# Editing a minibinder against a Calocera histidine phosphotransferase

The target was a histidine phosphotransferase from Calocera, possibly a single domain of it: MSPPHPPRPPQLRKRRRRRPRKRERERQTRTYAHTSCSLSHPDGRHQAPAPVIDMDTFSQILEMDDDDTHEFSLSIVENYMEQAAATFDSMSAAVDAENLPELSRLGHFLKGSSAALGISQVQTGCEAMQYYGQLKRGANGTKMAPKEALDLITTLLAKIKEGHTEADKWLRDFYGVESWGSPEEE

The starting design was a three-helix minibinder of 65 residues: MSEEEKEEFVEELEEYLEELLEAMDPEDALKRLIELKRQYKEDGAGSKEVNRVFLRLYKRQLFRQ

All structures, and all verdicts on whether a replacement helped, hurt or changed nothing, came from computation rather than experiment.

## The site

In the starting model, the binder met two kinds of surface. The first was a proline-rich loop near the target's N-terminus, from P7 to R13, which lay against binder residues including F9, L13, Y16 and Y40.

The second was the target's helical body. Binder helices 2 and 3 covered a hydrophobic patch formed by target I61, M64, F72 and I76. Beside it lay the target's acidic D65 and D66, while the end of binder helix 3 reached target Y80, F109 and S113.

Each round was built on the current lead, the best design up to that point, and compared with it.

## Round 1: N51Y

Binder N51, in helix 3, only grazed target D66 and F72. With tyrosine in its place, predicted binding was weaker, and the starting design remained the lead.

The tyrosine packed against target D66 and formed a hydrogen bond with it. These contacts alone did not explain the loss, although fitting a bulky ring beside a charged group may have cost more than the bond returned.

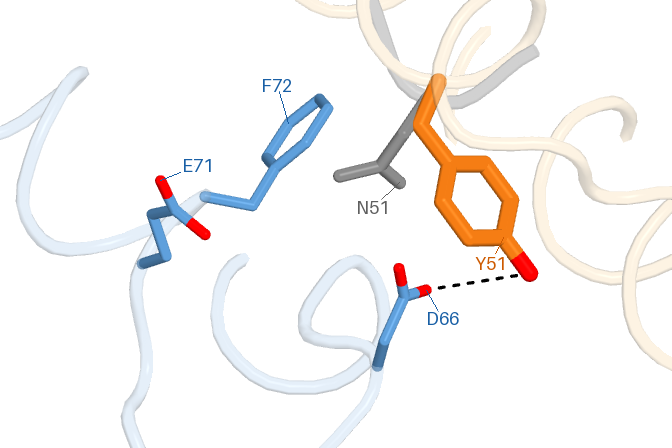
N51Y with target D66, E71 and F72; in the close-ups, the old side chain is gray, the new one orange and target residues blue. In every panel, a dashed line is a polar contact in that particular model; the description keeps to bonds found in a majority of the models.

## Round 2: F9Y, L33M, K37L and F54N

Binder F9, in helix 1, lay against target P10, Q11 and L12. In helix 2, binder L33 brushed target M64, while binder K37 bonded to the M64 backbone, leaned on target M64 and F72, and formed a salt bridge with target D66. Binder F54, in helix 3, also met target F72.

Computed binding went down sharply, and the set was dropped. The variant could not be placed reliably, so its contacts were unknown. Losing both the lysine's charge and the ring at position 54 was a plausible cause, but no replacement was isolated.

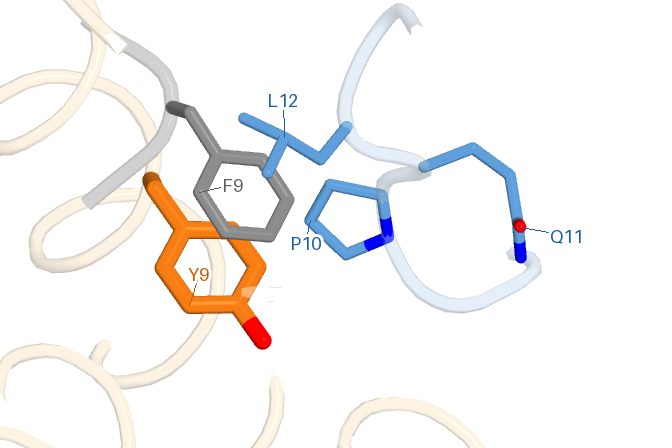
F9Y with target P10, Q11 and L12, the variant superimposed on the earlier design's pose.

## Round 3: Q65N

The binder's C-terminal Q65 rested on target F109. Shortening it to asparagine left predicted binding about the same, and the lead did not change.

The shorter amide scarcely reached target F109, suggesting that this contact at the chain's end contributed little.

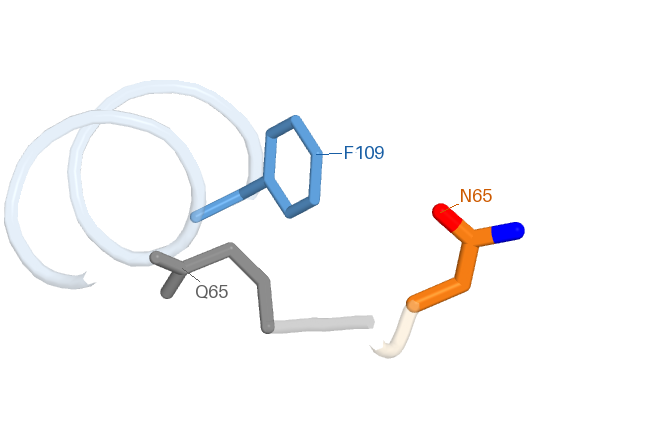
Q65N with target F109, the old binder superimposed on the new pose.

## Round 4: Y40E, A45L, L55F and L62F

Binder Y40, in helix 2, touched target P9 and bonded to the backbone of target P10, while binder loop residue A45 met target L12. In helix 3, binder L55 sat on target F72, S75 and I76, and binder L62 on target S113.

Together these replacements were expected to hurt badly, and none was kept. No dependable pose emerged. Removing a ring from the prolines or crowding helix 3 with larger side chains could each have contributed.

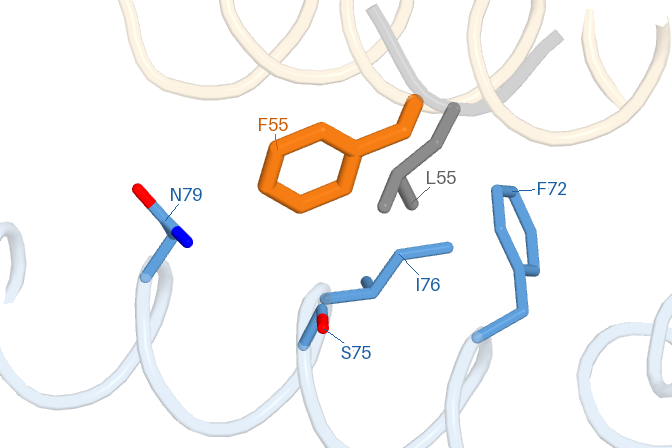
L55F with target F72, S75, I76 and N79.

## Round 5: G46Q

Binder G46, in the loop between helices 2 and 3, had no lasting contact with the target. Glutamine made predicted binding stronger, and this variant became the current lead.

The new side chain lay against target D66, and the pose shifted. Binder F9 left target Q11 and L12 for P7, R8 and P9, while binder E12 let go of target P10. Aromatic rings pack well on prolines, so the gain may have owed as much to this new alignment as to the glutamine's own contact.

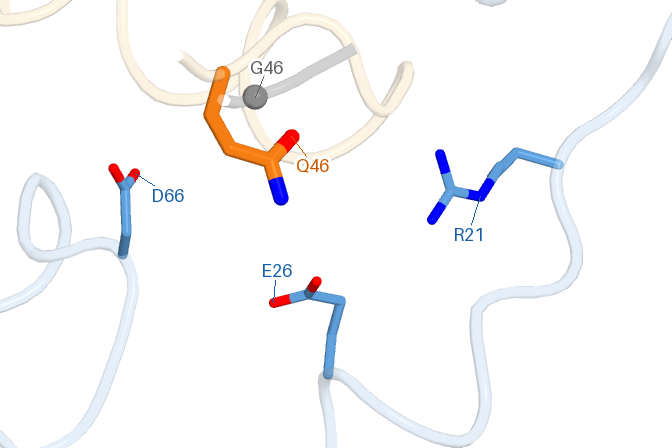
G46Q with target R21, E26 and D66.

## Round 6: G44Q

Binder G44, in the same loop, also lacked a consistent partner on the target. When it became glutamine, computed binding went down, so the glycine stayed.

The glutamine found no partner either, but the pose moved. Binder F9 returned to target Q11 and L12, and binder E12 to target P10. This reversal supported the idea that F9 was better placed along target P7 to P9.

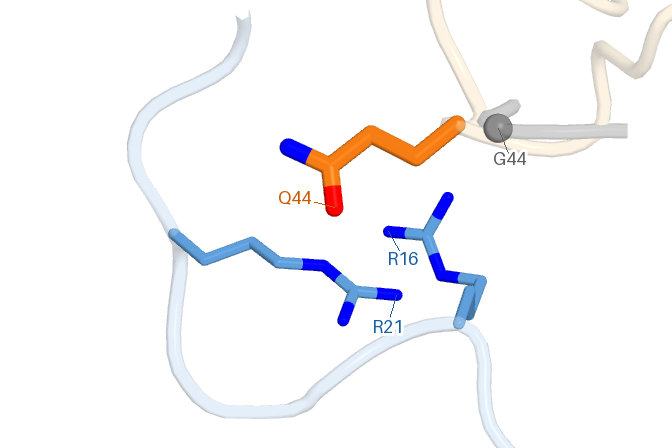
G44Q with target R16 and R21.

## Round 7: M1P, I34R, D43A and N51S

In the current lead, binder M1 touched target P10. In helix 2, binder I34 lay on target Q60 and M64, and binder D43 had no regular contact. Binder N51 now bonded to target D66 and touched target F72. Computed binding went up, and all four replacements were carried forward.

Binder R34 kept the isoleucine's packing partners and added a hydrogen bond to target Q60, as a long chain with a polar tip can. Binder S51 preserved the bond to target D66, binder P1 met target Q11, and binder A43 grazed target R15. Elsewhere, binder K59 gained a bond to target N79, while binder Q46 and F63 lost contact with target D66 and F109, respectively. The added hydrogen bonds may have helped, but the credit belonged to the set.

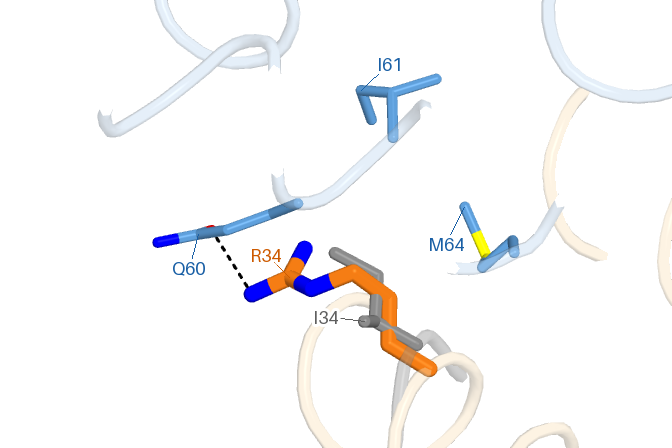
I34R with target Q60, I61 and M64.

## Round 8: P1D, R38K, L55V and Y58H

Binder P1 touched target Q11, whereas binder R38, in helix 2, had no stable partner. In helix 3, binder L55 covered target F72, S75 and I76, and binder Y58 covered target I61, M64 and I76. The variant's predicted binding was weaker, and it was set aside.

Binder V55 no longer reached target I76, and binder H58 exchanged target I61 for F72. Binder D1 and K38 held nothing, and binder S51 and F54 lost their contacts with target D66 and F72. The smaller side chains probably covered the hydrophobic patch less well.

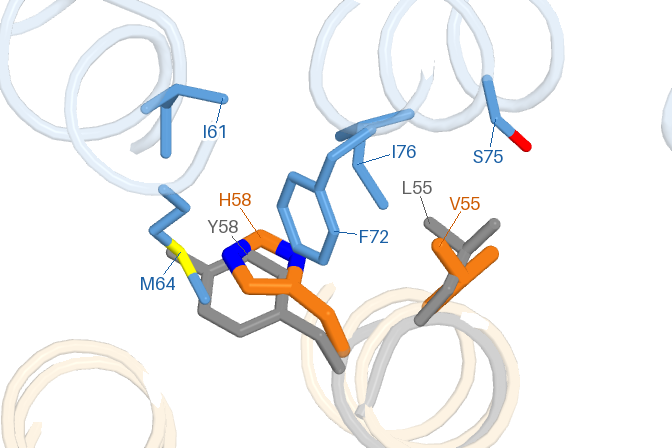
Y58H and L55V with target I61, M64, F72, S75 and I76.

## Round 9: E42Y

Binder E42, in helix 2, formed a hydrogen bond to target R15 through its backbone. Tyrosine made little difference to computed binding and was not adopted.

It had no persistent contact with the target, so the lost bond was probably dispensable.

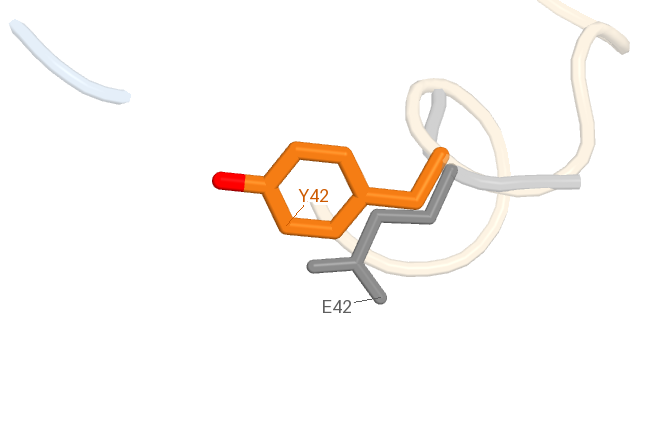
E42Y, with no target residue near enough to draw.

## Round 10: E5D

Binder E5, in helix 1, made only glancing contact with target P10. With aspartate, predicted binding held about level, and the lead stood.

The contact stayed marginal and the charge was unchanged, which likely gave the target little to distinguish.

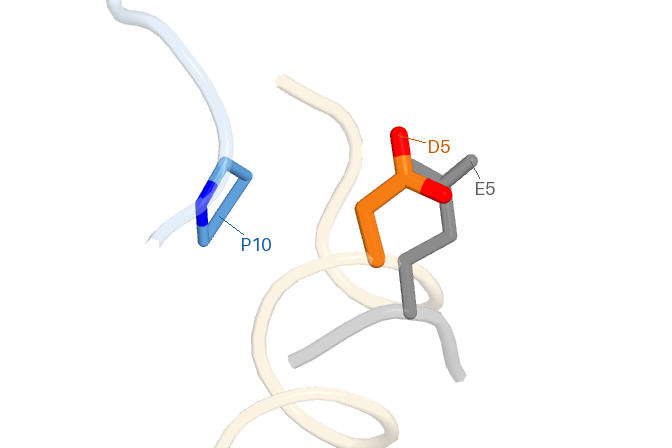
E5D with target P10.

## Round 11: F63Q

Binder F63, near the end of helix 3, packed against target N79, Y80, Q83 and S113. Glutamine was expected neither to help nor to hurt appreciably, and the lead kept its phenylalanine.

The glutamine only skimmed target Q83 and F109, and binder K59 lost its hold on target I76 and its bond to target N79. However, binder K48 gained a salt bridge with target E71, binder L62 moved from target S113 to L117, and binder Q65 reached target G112. These adjustments may have offset the missing ring.

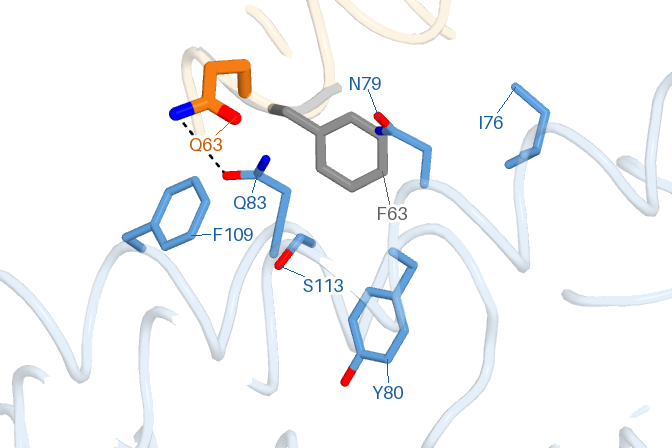
F63Q with target I76, N79, Y80, Q83, F109 and S113.

## Round 12: R34K, A43F, F54R and L55K

Binder R34 engaged target Q60 and M64, and binder A43 brushed target R15. Binder F54 and L55 shared target F72, the leucine also reaching target S75 and I76. Predicted binding was far weaker after these replacements, and they were discarded.

In a shifted pose, binder R54 and K55 formed salt bridges with target E63 and D66, respectively, and binder F43 met target P9. Binder K34 was disengaged, and binder K37 lost its grip on target M64. The new salt bridges apparently could not make up for placing charges over a hydrophobic surface, though the other replacements may have mattered too.

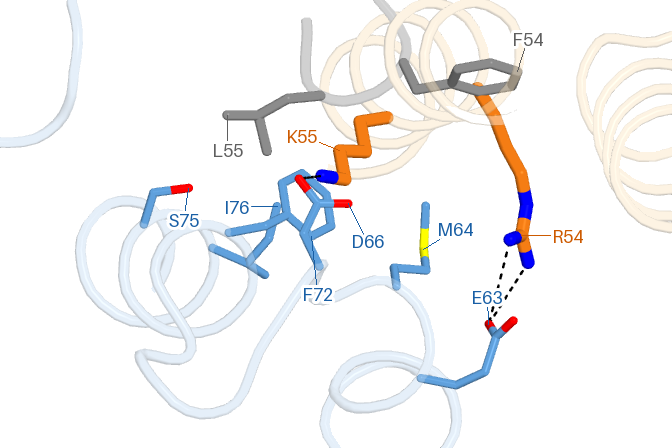
L55K and F54R with target E63, M64, D66, F72, S75 and I76.

## Round 13: F9Q, F54V, L55F and F63W

Binder F9 lay along target P7 to P10, binder F54 and L55 covered the area around target F72, and binder F63 met target N79, Y80, Q83 and S113. Computed binding fell steeply, leaving the lead in place.

The binder moved. Its Q9 lost the proline-rich loop, and its V54 only grazed target M64. Binder F55 settled on target M64, D66 and F72, and binder W63 on target I76, S113 and L117. Losing the ring at position 9 and reshaping helix 3's contact face probably spoiled the fit.

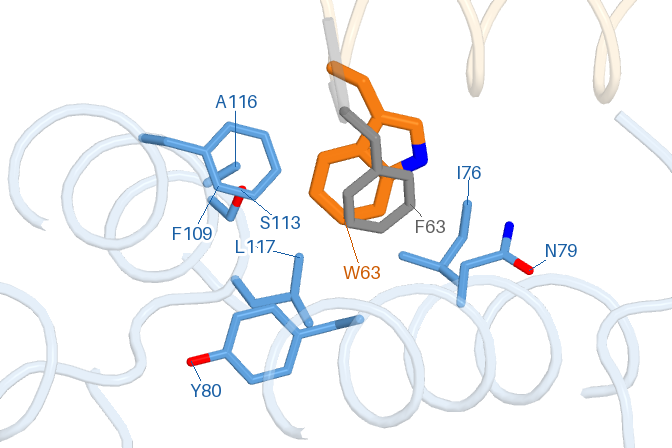
F63W with target I76, N79, Y80, F109, S113, A116 and L117.

## Round 14: P1T, Y16G, A23W and K37I

Binder P1 touched target Q11, and binder Y16, in helix 1, lay across target P3, H5, P6 and P7. Binder loop residue A23 brushed target M1, while binder K37 linked target M64, D66 and F72. This combination was expected to hurt greatly and was not retained.

Binder T1, G16 and W23 made no steady contacts, and binder F9 slipped off target P7 to P9 as the pose changed. Binder I37 still packed against target M64 and F72 but lacked the lysine's hydrogen bond and salt bridge. These losses probably added up, and glycine may also have loosened helix 1.

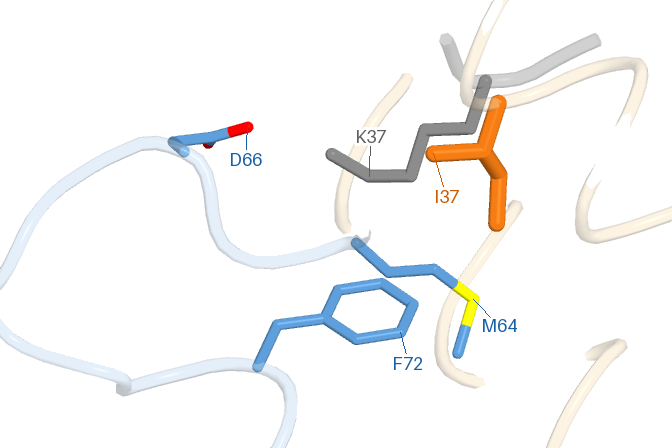
K37I with target M64, D66 and F72.

## Round 15: R34Q, L55D, K59Q and Q65F

Binder R34 bonded to target Q60, and binder L55 sat on target F72, S75 and I76. Binder K59 bonded to target S75 and N79, and binder Q65 touched target F109. Predicted binding became much weaker, so the lead was unchanged.

In the altered pose, binder D55 lay near the like charge of target D66. Binder Q59 touched target F72 and I76 without the lysine's hydrogen bonds. Binder Q34 bonded to the backbone of target Q60, and binder F65 spread over target F109, G112 and S113. Repulsion and poorer hydrophobic cover may have outweighed those new contacts.

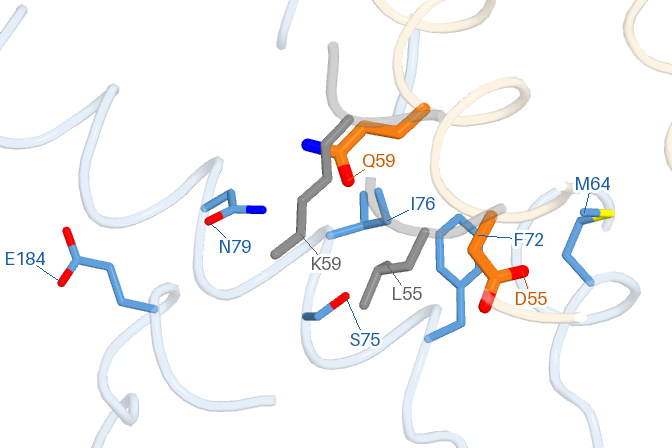
K59Q and L55D with target M64, F72, S75, I76, N79 and E184.

## The final design

The best design was the lead from round 7: PSEEEKEEFVEELEEYLEELLEAMDPEDALKRLRELKRQYKEAGAQSKEVSRVFLRLYKRQLFRQ

It combined G46Q with M1P, I34R, D43A and N51S. Its predicted binding was far stronger than the starting design's, and its interface was modelled with confidence.

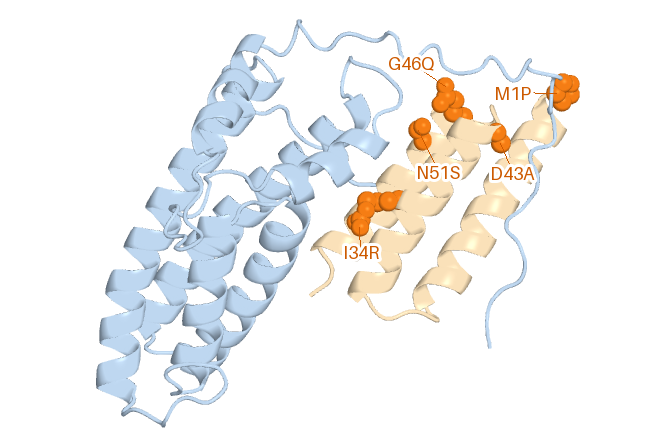
The final complex, with the target pale blue, the binder pale orange and side chains that differ from the start as orange spheres.

## What this target wants from a binder

On the target's helical body, the predictions favored close-fitting hydrophobic cover: binder F54, L55 and Y58 over target I61, M64, F72 and I76. Around it, they favored long side chains that could both pack and bond, with binder R34 at target Q60, binder K37 at target M64 and D66, and binder K59 at target S75 and N79. Binder K41 and the small, polar S51 added bonds to the acidic loop.

Along the target's prolines, the preferred models used the binder's aromatic F9 and Y16, with G44 and Q46 in the binder loop apparently setting the alignment. Binder positions 5, 42, 63 and 65 each tolerated the replacement tested there alone.

The predictions disfavored tyrosine at binder position 51 and glutamine at 44. Less certainly, since these changes came in groups, they also argued against removing the binder's rings at 9, 16 or 40, making 37 purely hydrophobic, and putting charged, more polar or differently sized side chains at 54, 55 and 58.